The target is a DUF982 domain-containing protein from Hyphomicrobiales.

Target sequence: MWFQPPVSVMTDKPGLSISISSVERAAEQLLTWQESGPKWRLAVAACLDALGGKGTPDQARAAFVDAAKECGMWLGG

Starting antibody Fv, with its heavy chain (HC) and light chain (LC) each numbered sequentially: VH: QVQLVQSGAEVKKPGSSVKVSCKASGGSRRVLRISWVRQAPGQGLEYLGYIIPQADIARYNQKFKGRVTITADKSTSTAYMELSSLRSEDTAVYYCARGVLRRYDYSDREYWGQGTMVTVSS VL: DVVMTQSPLSLPVTLGQPASISCRSSQSINEGYLFSNLYWFQQRPGQSPRRLIYKVSNRDSGVPDRFSGSGSGTDFTLKISRVEAEDVGVYYCMQSDLTTSTFGQGTKLEIK

Co-folded model of the target and the binder:
Amino acid sequence: MWFQPPVSVMTDKPGLSISISSVERAAEQLLTWQESGPKWRLAVAACLDALGGKGTPDQARAAFVDAAKECGMWLGG
Amino acid sequence: QVQLVQSGAEVKKPGSSVKVSCKASGGSRRVLRISWVRQAPGQGLEYLGYIIPQADIARYNQKFKGRVTITADKSTSTAYMELSSLRSEDTAVYYCARGVLRRYDYSDREYWGQGTMVTVSS
Amino acid sequence: DVVMTQSPLSLPVTLGQPASISCRSSQSINEGYLFSNLYWFQQRPGQSPRRLIYKVSNRDSGVPDRFSGSGSGTDFTLKISRVEAEDVGVYYCMQSDLTTSTFGQGTKLEIK
Repeated sequence: MWFQPPVSVMTDKPGLSISISSVERAAEQLLTWQESGPKWRLAVAACLDALGGKGTPDQARAAFVDAAKECGMWLGG
Repeated sequence: QVQLVQSGAEVKKPGSSVKVSCKASGGSRRVLRISWVRQAPGQGLEYLGYIIPQADIARYNQKFKGRVTITADKSTSTAYMELSSLRSEDTAVYYCARGVLRRYDYSDREYWGQGTMVTVSS
Repeated sequence: DVVMTQSPLSLPVTLGQPASISCRSSQSINEGYLFSNLYWFQQRPGQSPRRLIYKVSNRDSGVPDRFSGSGSGTDFTLKISRVEAEDVGVYYCMQSDLTTSTFGQGTKLEIK
């Protein structure tokens, strides 16, 4: 399930970033992060809802951006 | 080492409900998936659904949607599965299993509870 | 819904000989997604299931190297290079992702 524009997030390698353009890839990022806060929990729910047909990719994207900002991983998008 | 300890065996009448608990004795810093699986006597394994306790979100096998509810209490490290409108076909051993949702790491294994026998009879 | 079909359903083997169990899915398994998985489980008589293999071919910690998994797409295989007495039990494949999870019917392995 694709979304636009892509969301850029940090990796564990200095100076390297990745671009996230799908709900599936956003869910993968969220579920591998070690931190869990309120925005993270909402983002996991939004991604799983979208994958299950109960939400939209744009809702998942917006929630993923909030989670990325919450944990300091957000770079753009 | 992690142990998953489930609540004891239950005998239920048709039309009632059952709630099975699954308590973990060890933790992980990673995001977890707690799954529920059942096995009717002499039959294979059947997946019921899961919860991600850190996200407080559950997903269900469509066959059981409307009858199964999976919850978790993080403060007690306990997950619950409730099955309503019981029928004789629901007679089975119910298992919980804990896995890590991981990217790179082998450090955590999947663990299974000992099983809980639920018998539905009139 | 994804259907997982195992073959054979009953597998008598001679101690020390190889064994092979096939699993076919009704839909292709997308190994490119992190949480899209093909698992193999073992259930010894009277015990809870135990995961042996994740992501088609990776052994869980503590699983002997005589167990191996292979396959792609819709066709998957579990092999035991030399069957030991402790290997008696039922083996299940399972397709799993964040939206669906489905077991095969099981293959009962016995020493003949």

Nothing here was measured in an experiment; all structures and effects on binding are computed predictions.

Problem. In the starting Fv, which is the initial working design, LC Y33 in CDR-L1 rests against target E24 and R25. What does LC Y33K do?

Solution. The substitution is computed to be neutral and is not kept. Lysine finds no steady partner, and the backbone hydrogen bonds from LC G32 to target R25 and from LC L34 to target E28 disappear. The contacts do not explain why these losses cost so little.

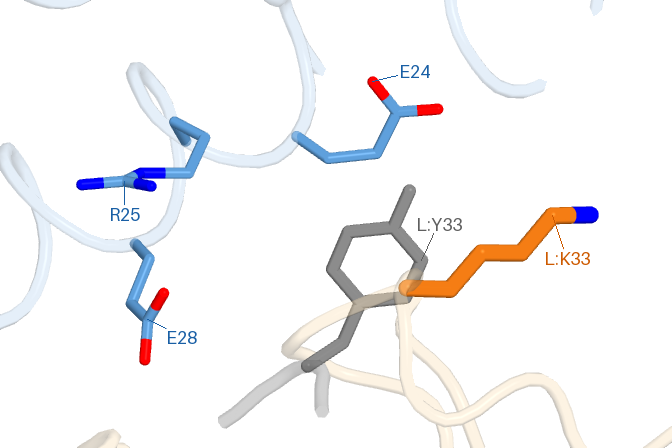
LC Y33K beside target E24, R25 and E28, with the old side chain in gray, the new one in orange and target residues in blue. Only one of the repeated predictions is pictured each time, with dashes for its possible hydrogen bonds; the text counts only contacts that most of the models share.

Problem. HC I57 in CDR-H2 lies against V44, A45 and L48 on a target helix. How does HC I57V compare?

Solution. This mutant is expected to be a stronger binder and becomes the working design. Valine still meets target A45 and L48 but no longer reaches V44. Being one carbon smaller, it may sit more comfortably against the helix while remaining branched and nonpolar.

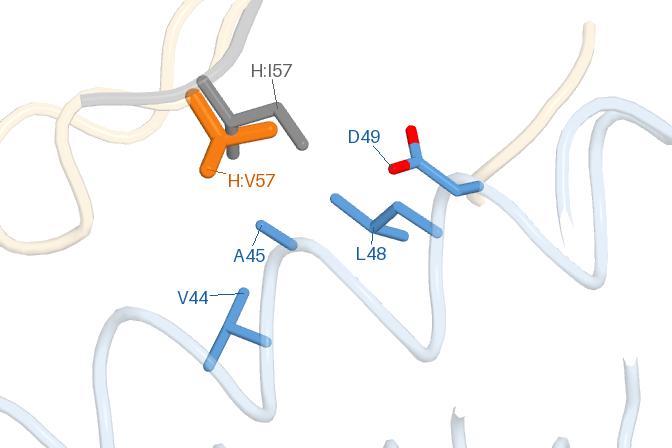
HC I57V with target V44, A45, L48 and D49.

Problem. LC T99 in CDR-L3 touches target L51. What follows from LC T99L?

Solution. Predicted binding is about the same, so threonine stays. Leucine touches the same target residue, while HC R103 comes near the likewise positive target R25. Extra hydrophobic surface seems to offer no net benefit here.

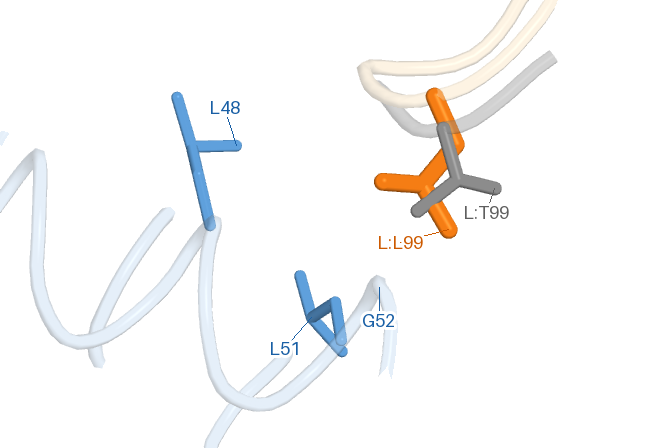
LC T99L near target L48, L51 and G52.

Problem. LC G32 in CDR-L1 makes a backbone hydrogen bond to target R25. What is the effect of LC G32M?

Solution. The computed effect is negligible, and glycine is retained. The hydrogen bond is lost and methionine makes no lasting contact with the target, which suggests that this bond contributes little.

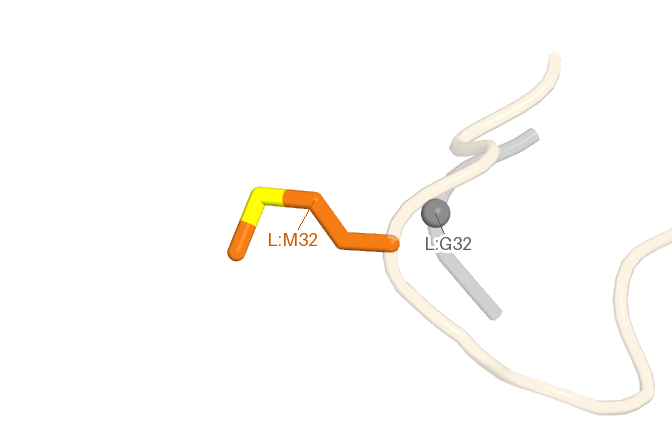
LC G32M, with no target residue near enough to be drawn.

Problem. HC A55 in CDR-H2 sits against target W40 and V44. How does HC A55P fare?

Solution. The mutant is expected to be a far weaker binder and is set aside. Its complex cannot be modelled with confidence, so no new contacts can be assigned. Proline restricts the backbone and removes its amide hydrogen, and its ring may not fit where a methyl group did.

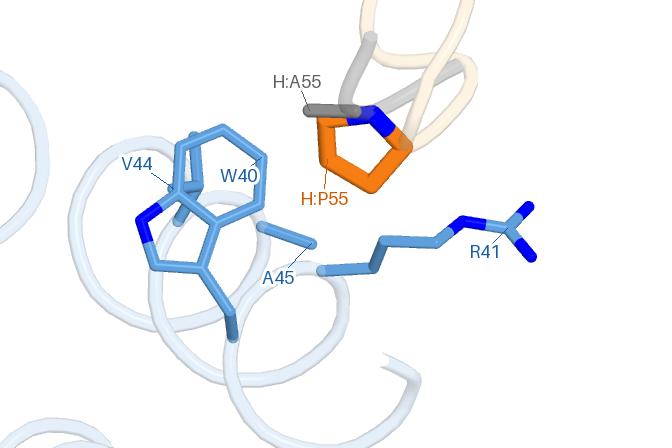
HC A55P with target W40, R41, V44 and A45.

Problem. HC A55 therefore still faces target W40 and V44. What happens with the aromatic substitution HC A55Y?

Solution. It is computed to be strongly unfavorable, and alanine remains. Again, no reliable binding arrangement emerges. Since two very different replacements both fare badly, a plausible inference is that this spot has room only for a small residue.

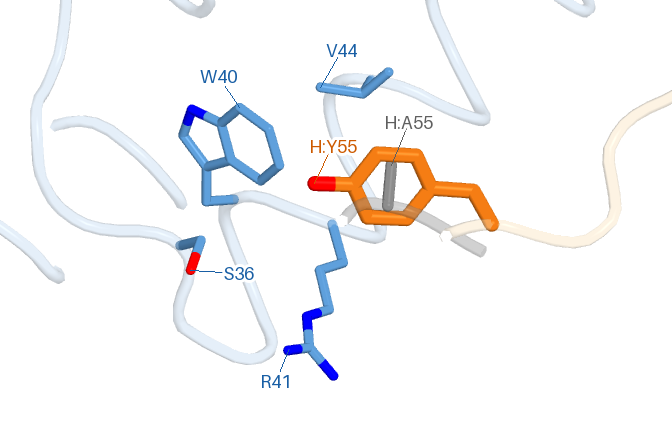
HC A55Y with target S36, W40, R41 and V44.

Problem. HC V31 in CDR-H1 also leans on target W40. What does HC V31F change?

Solution. A weaker binder is expected, so the working design keeps valine. Phenylalanine retains the contact with target W40 and adds one with S36. The added contact does not explain the decline, though the ring may be too bulky to settle well beside the tryptophan.

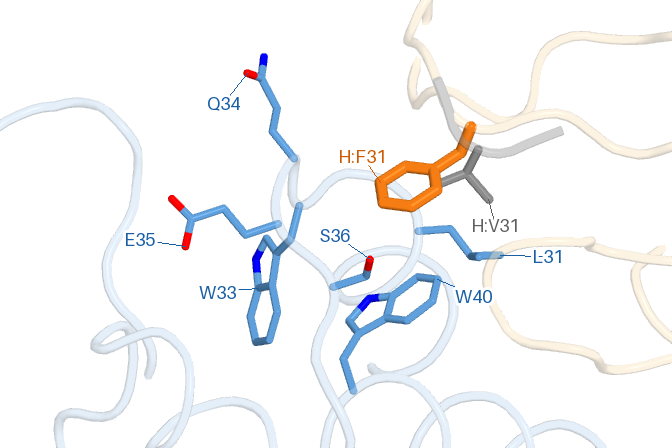
HC V31F among target L31, W33, Q34, E35, S36 and W40.

Problem. In the working design, LC L98 in CDR-L3 contacts target L48. What results from LC L98R?

Solution. The substitution is computed to be unfavorable and is dropped. The Fv shifts on the target, and arginine lies against target L51 instead. LC L34 and F35 now reach target L48, and HC V31 reaches target L31. Meanwhile, LC Y33 and L34 stop packing against target E28, and LC T99 leaves target L51. A charged group is probably hard to accommodate among these leucines, which could drive the rearrangement.

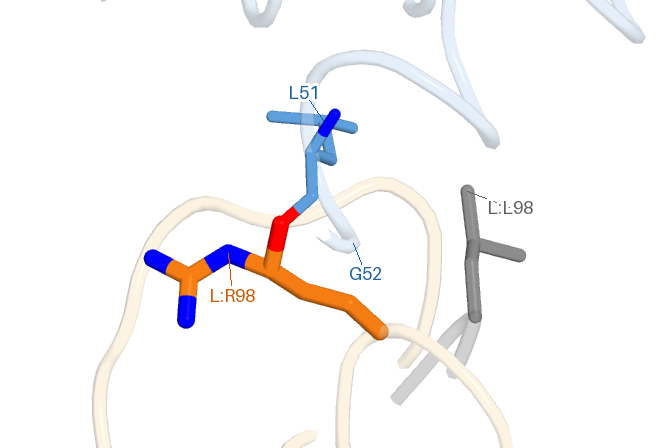
LC L98R near target L51 and G52, with the old binder laid onto the new pose.

Problem. HC R59 in CDR-H2 lies along target L48 and forms a salt bridge with target D49. How does HC R59V affect binding?

Solution. The mutant is expected to be a far stronger binder and becomes the working design, carrying HC I57V with it. Valine keeps the contact with target L48 and gives up the salt bridge. Elsewhere, HC V31 gains target L31, LC L98 gains target L51, and HC R103 hydrogen-bonds to target T32, while LC Y33 loses target E28. A compact nonpolar residue may let the whole interface seat better. Salt bridges can also be worth little, because both charges must shed water to pair.

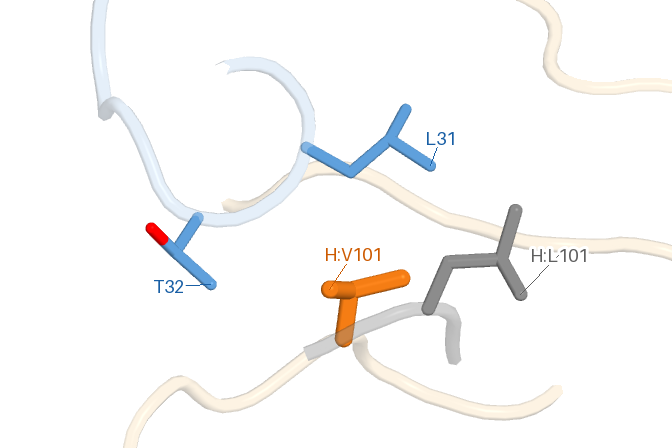
HC L101V with target L31 and T32.



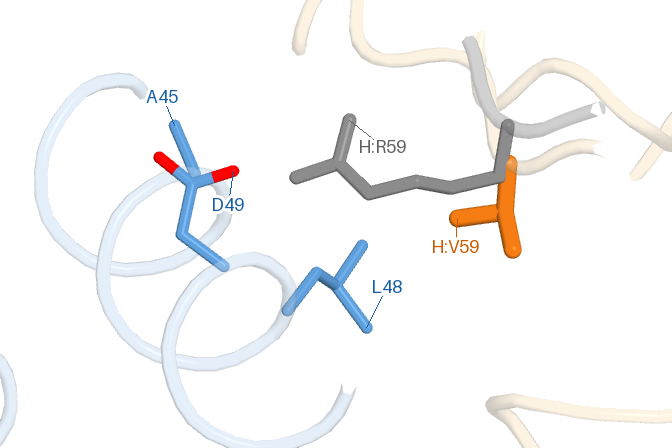
HC R59V with target A45, L48 and D49.

Problem. HC L101 in CDR-H3 touches target L31. In a mutant made just before HC R59V, from the design carrying only HC I57V, what does HC L101V do?

Solution. It is computed to be unfavorable against that design and is not carried forward. Valine still touches target L31, but its shorter side chain probably covers it less fully.

Problem. With HC V57 and V59 in place, LC Y33 rests against target E24 and R25. What does LC Y33K do in this setting?

Solution. This time a weaker binder is expected, and tyrosine stays. Lysine touches target E24 and forms a salt bridge with it, but leaves R25. LC L98 trades target L48 for A27, HC V31 loses target L31, and the hydrogen bond from HC R103 to target T32 breaks. Those last two contacts arrived with HC R59V, which may be why a previously neutral substitution now carries a cost.

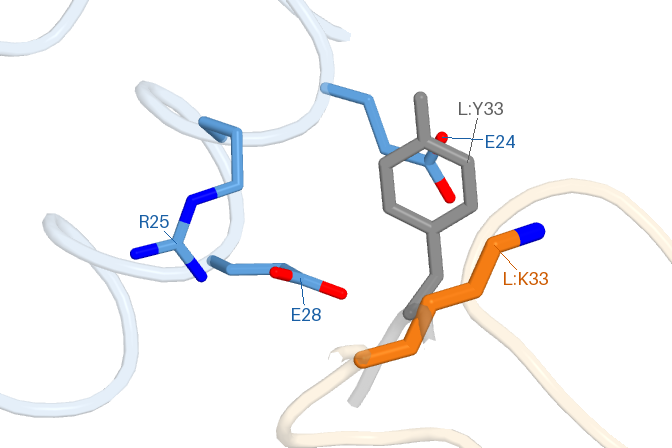
LC Y33K beside target E24, R25 and E28.

Problem. HC L101 still sits against target L31. How does HC L101F compare?

Solution. The substitution is computed to be favorable and joins the working design. Phenylalanine keeps the contact with target L31, while HC Y104 gains a hydrogen bond to target D12 and LC F35 reaches target T32. With valine worse than leucine and phenylalanine better, this position appears to reward a larger hydrophobic surface.

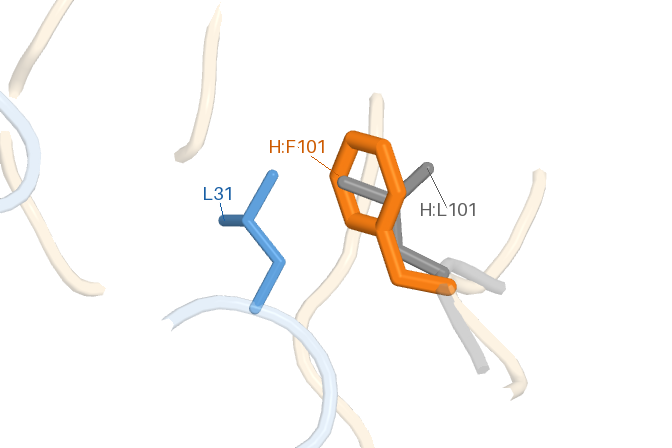
HC L101F with target L31.

Problem. LC L34 in CDR-L1 touches target E28 and makes a backbone hydrogen bond to it. What comes of LC L34I?

Solution. The mutant is expected to bind about equally well and is not adopted. Isoleucine preserves both interactions, so side-chain branching seems to matter little here.

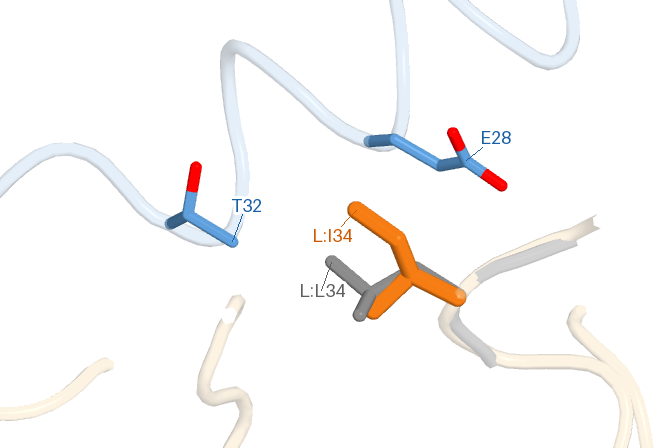
LC L34I near target E28 and T32.

Problem. LC G32 still has its backbone hydrogen bond to target R25. What happens with LC G32E?

Solution. The substitution is computed to be neutral, leaving glycine in place. Glutamate keeps the backbone bond and adds a salt bridge to target R25, while HC Y104 loses its bond to target D12. The changes may offset each other, or both may be minor.

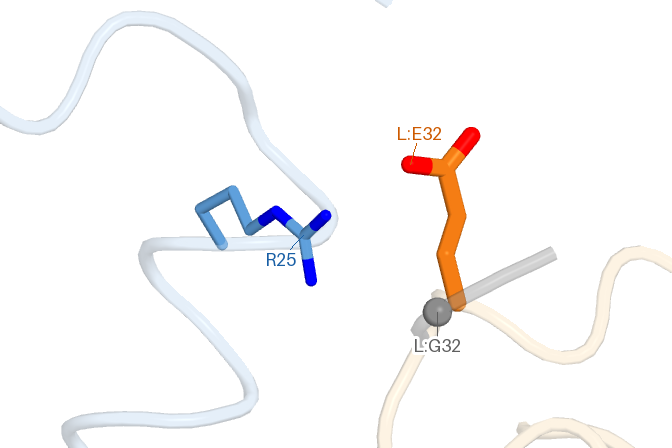
LC G32E with target R25.

Problem. HC R29 in CDR-H1 only grazes target Q34. What is the effect of HC R29F?

Solution. Predicted binding hardly moves, and arginine is retained. Phenylalanine likewise just brushes target Q34, so the position is probably too peripheral for its chemistry to count.

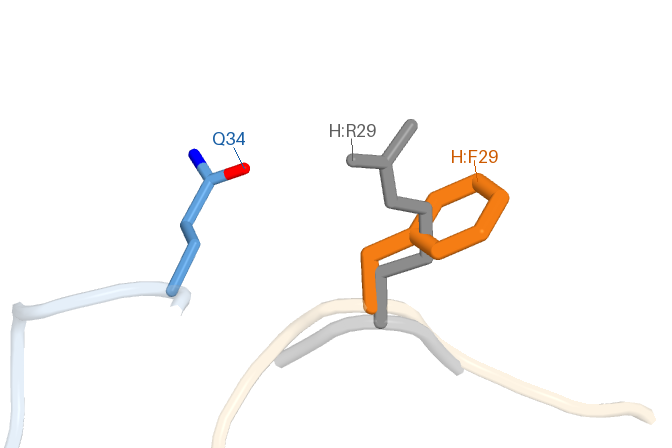
HC R29F near target Q34.

Problem. LC L34 meets target E28 through packing and a backbone hydrogen bond. How does LC L34D fare?

Solution. It is computed to be neither favorable nor unfavorable, so leucine stays. Aspartate keeps both interactions despite placing its negative charge near target E28, and HC Y104 loses its bond to target D12. Tolerance of both isoleucine and aspartate suggests that the side chain's identity matters little at this position.

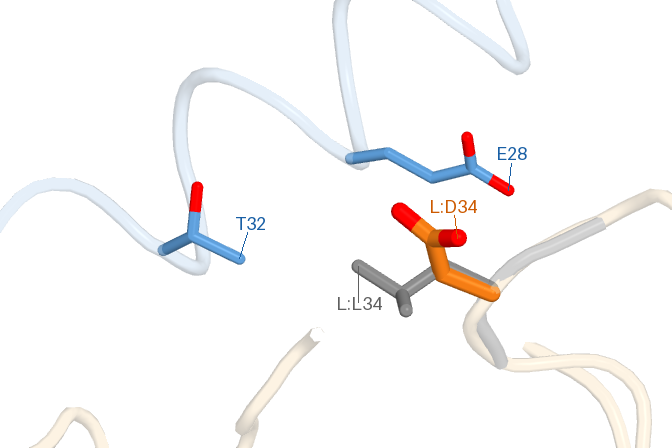
LC L34D beside target E28 and T32.

Problem. LC Y33 lies against target E24 and R25. What does removing its hydroxyl through LC Y33F do?

Solution. A binder of similar strength is expected, and the working design is unchanged. Phenylalanine keeps both contacts, although the bond from HC Y104 to target D12 is lost. The ring appears sufficient for this packing.

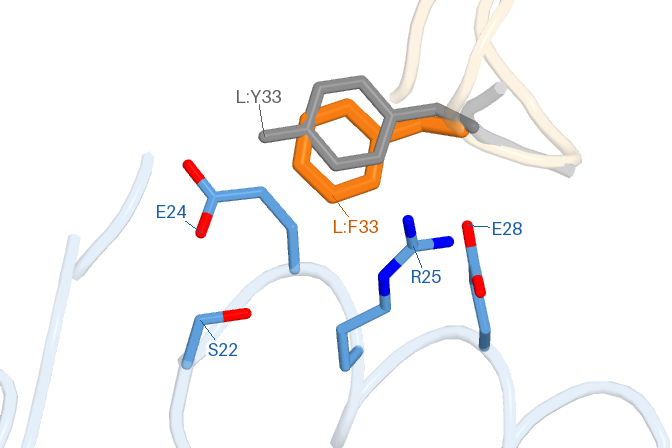
LC Y33F with target S22, E24, R25 and E28.

The best design overall carries HC I57V, R59V and L101F, and is expected to be a far stronger binder than the starting Fv. Its interface is modelled with confidence.

Final sequence: VH: QVQLVQSGAEVKKPGSSVKVSCKASGGSRRVLRISWVRQAPGQGLEYLGYIIPQADVAVYNQKFKGRVTITADKSTSTAYMELSSLRSEDTAVYYCARGVFRRYDYSDREYWGQGTMVTVSS VL: DVVMTQSPLSLPVTLGQPASISCRSSQSINEGYLFSNLYWFQQRPGQSPRRLIYKVSNRDSGVPDRFSGSGSGTDFTLKISRVEAEDVGVYYCMQSDLTTSTFGQGTKLEIK

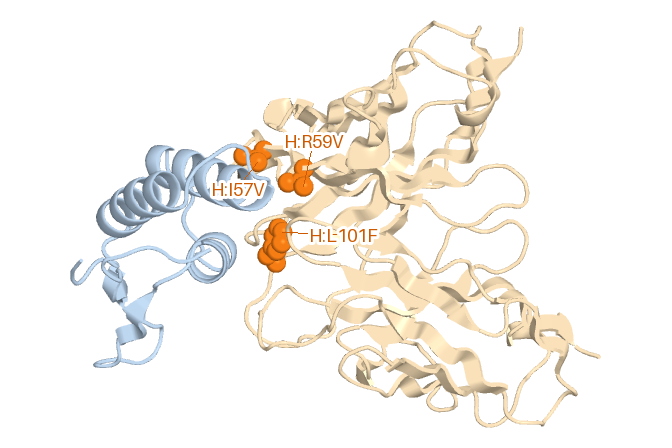
The whole final complex, with the target in pale blue, the binder in pale orange and side chains that differ from the start as orange spheres.

The predictions favor a binder that covers the target's hydrophobic surface at L31, W40, V44, A45, L48 and L51 with nonpolar side chains of well-matched size. That means a small alanine at HC 55, compact valines at HC 31, 57 and 59, a large aromatic ring at HC 101, and leucine at LC 98. HC Q54, R103 and Y104 and LC F35 also contact the target, but no substitution tests them.

Along the charged patch of target E24, R25 and E28, the predictions favor keeping an aromatic ring at LC 33, while LC 32 and 34 tolerate varied side chains and added salt bridges bring no net gain. They argue against proline or tyrosine at HC 55, a bulky ring at HC 31, a shorter side chain at HC 101, and arginine beside target L48 at either HC 59 or LC 98.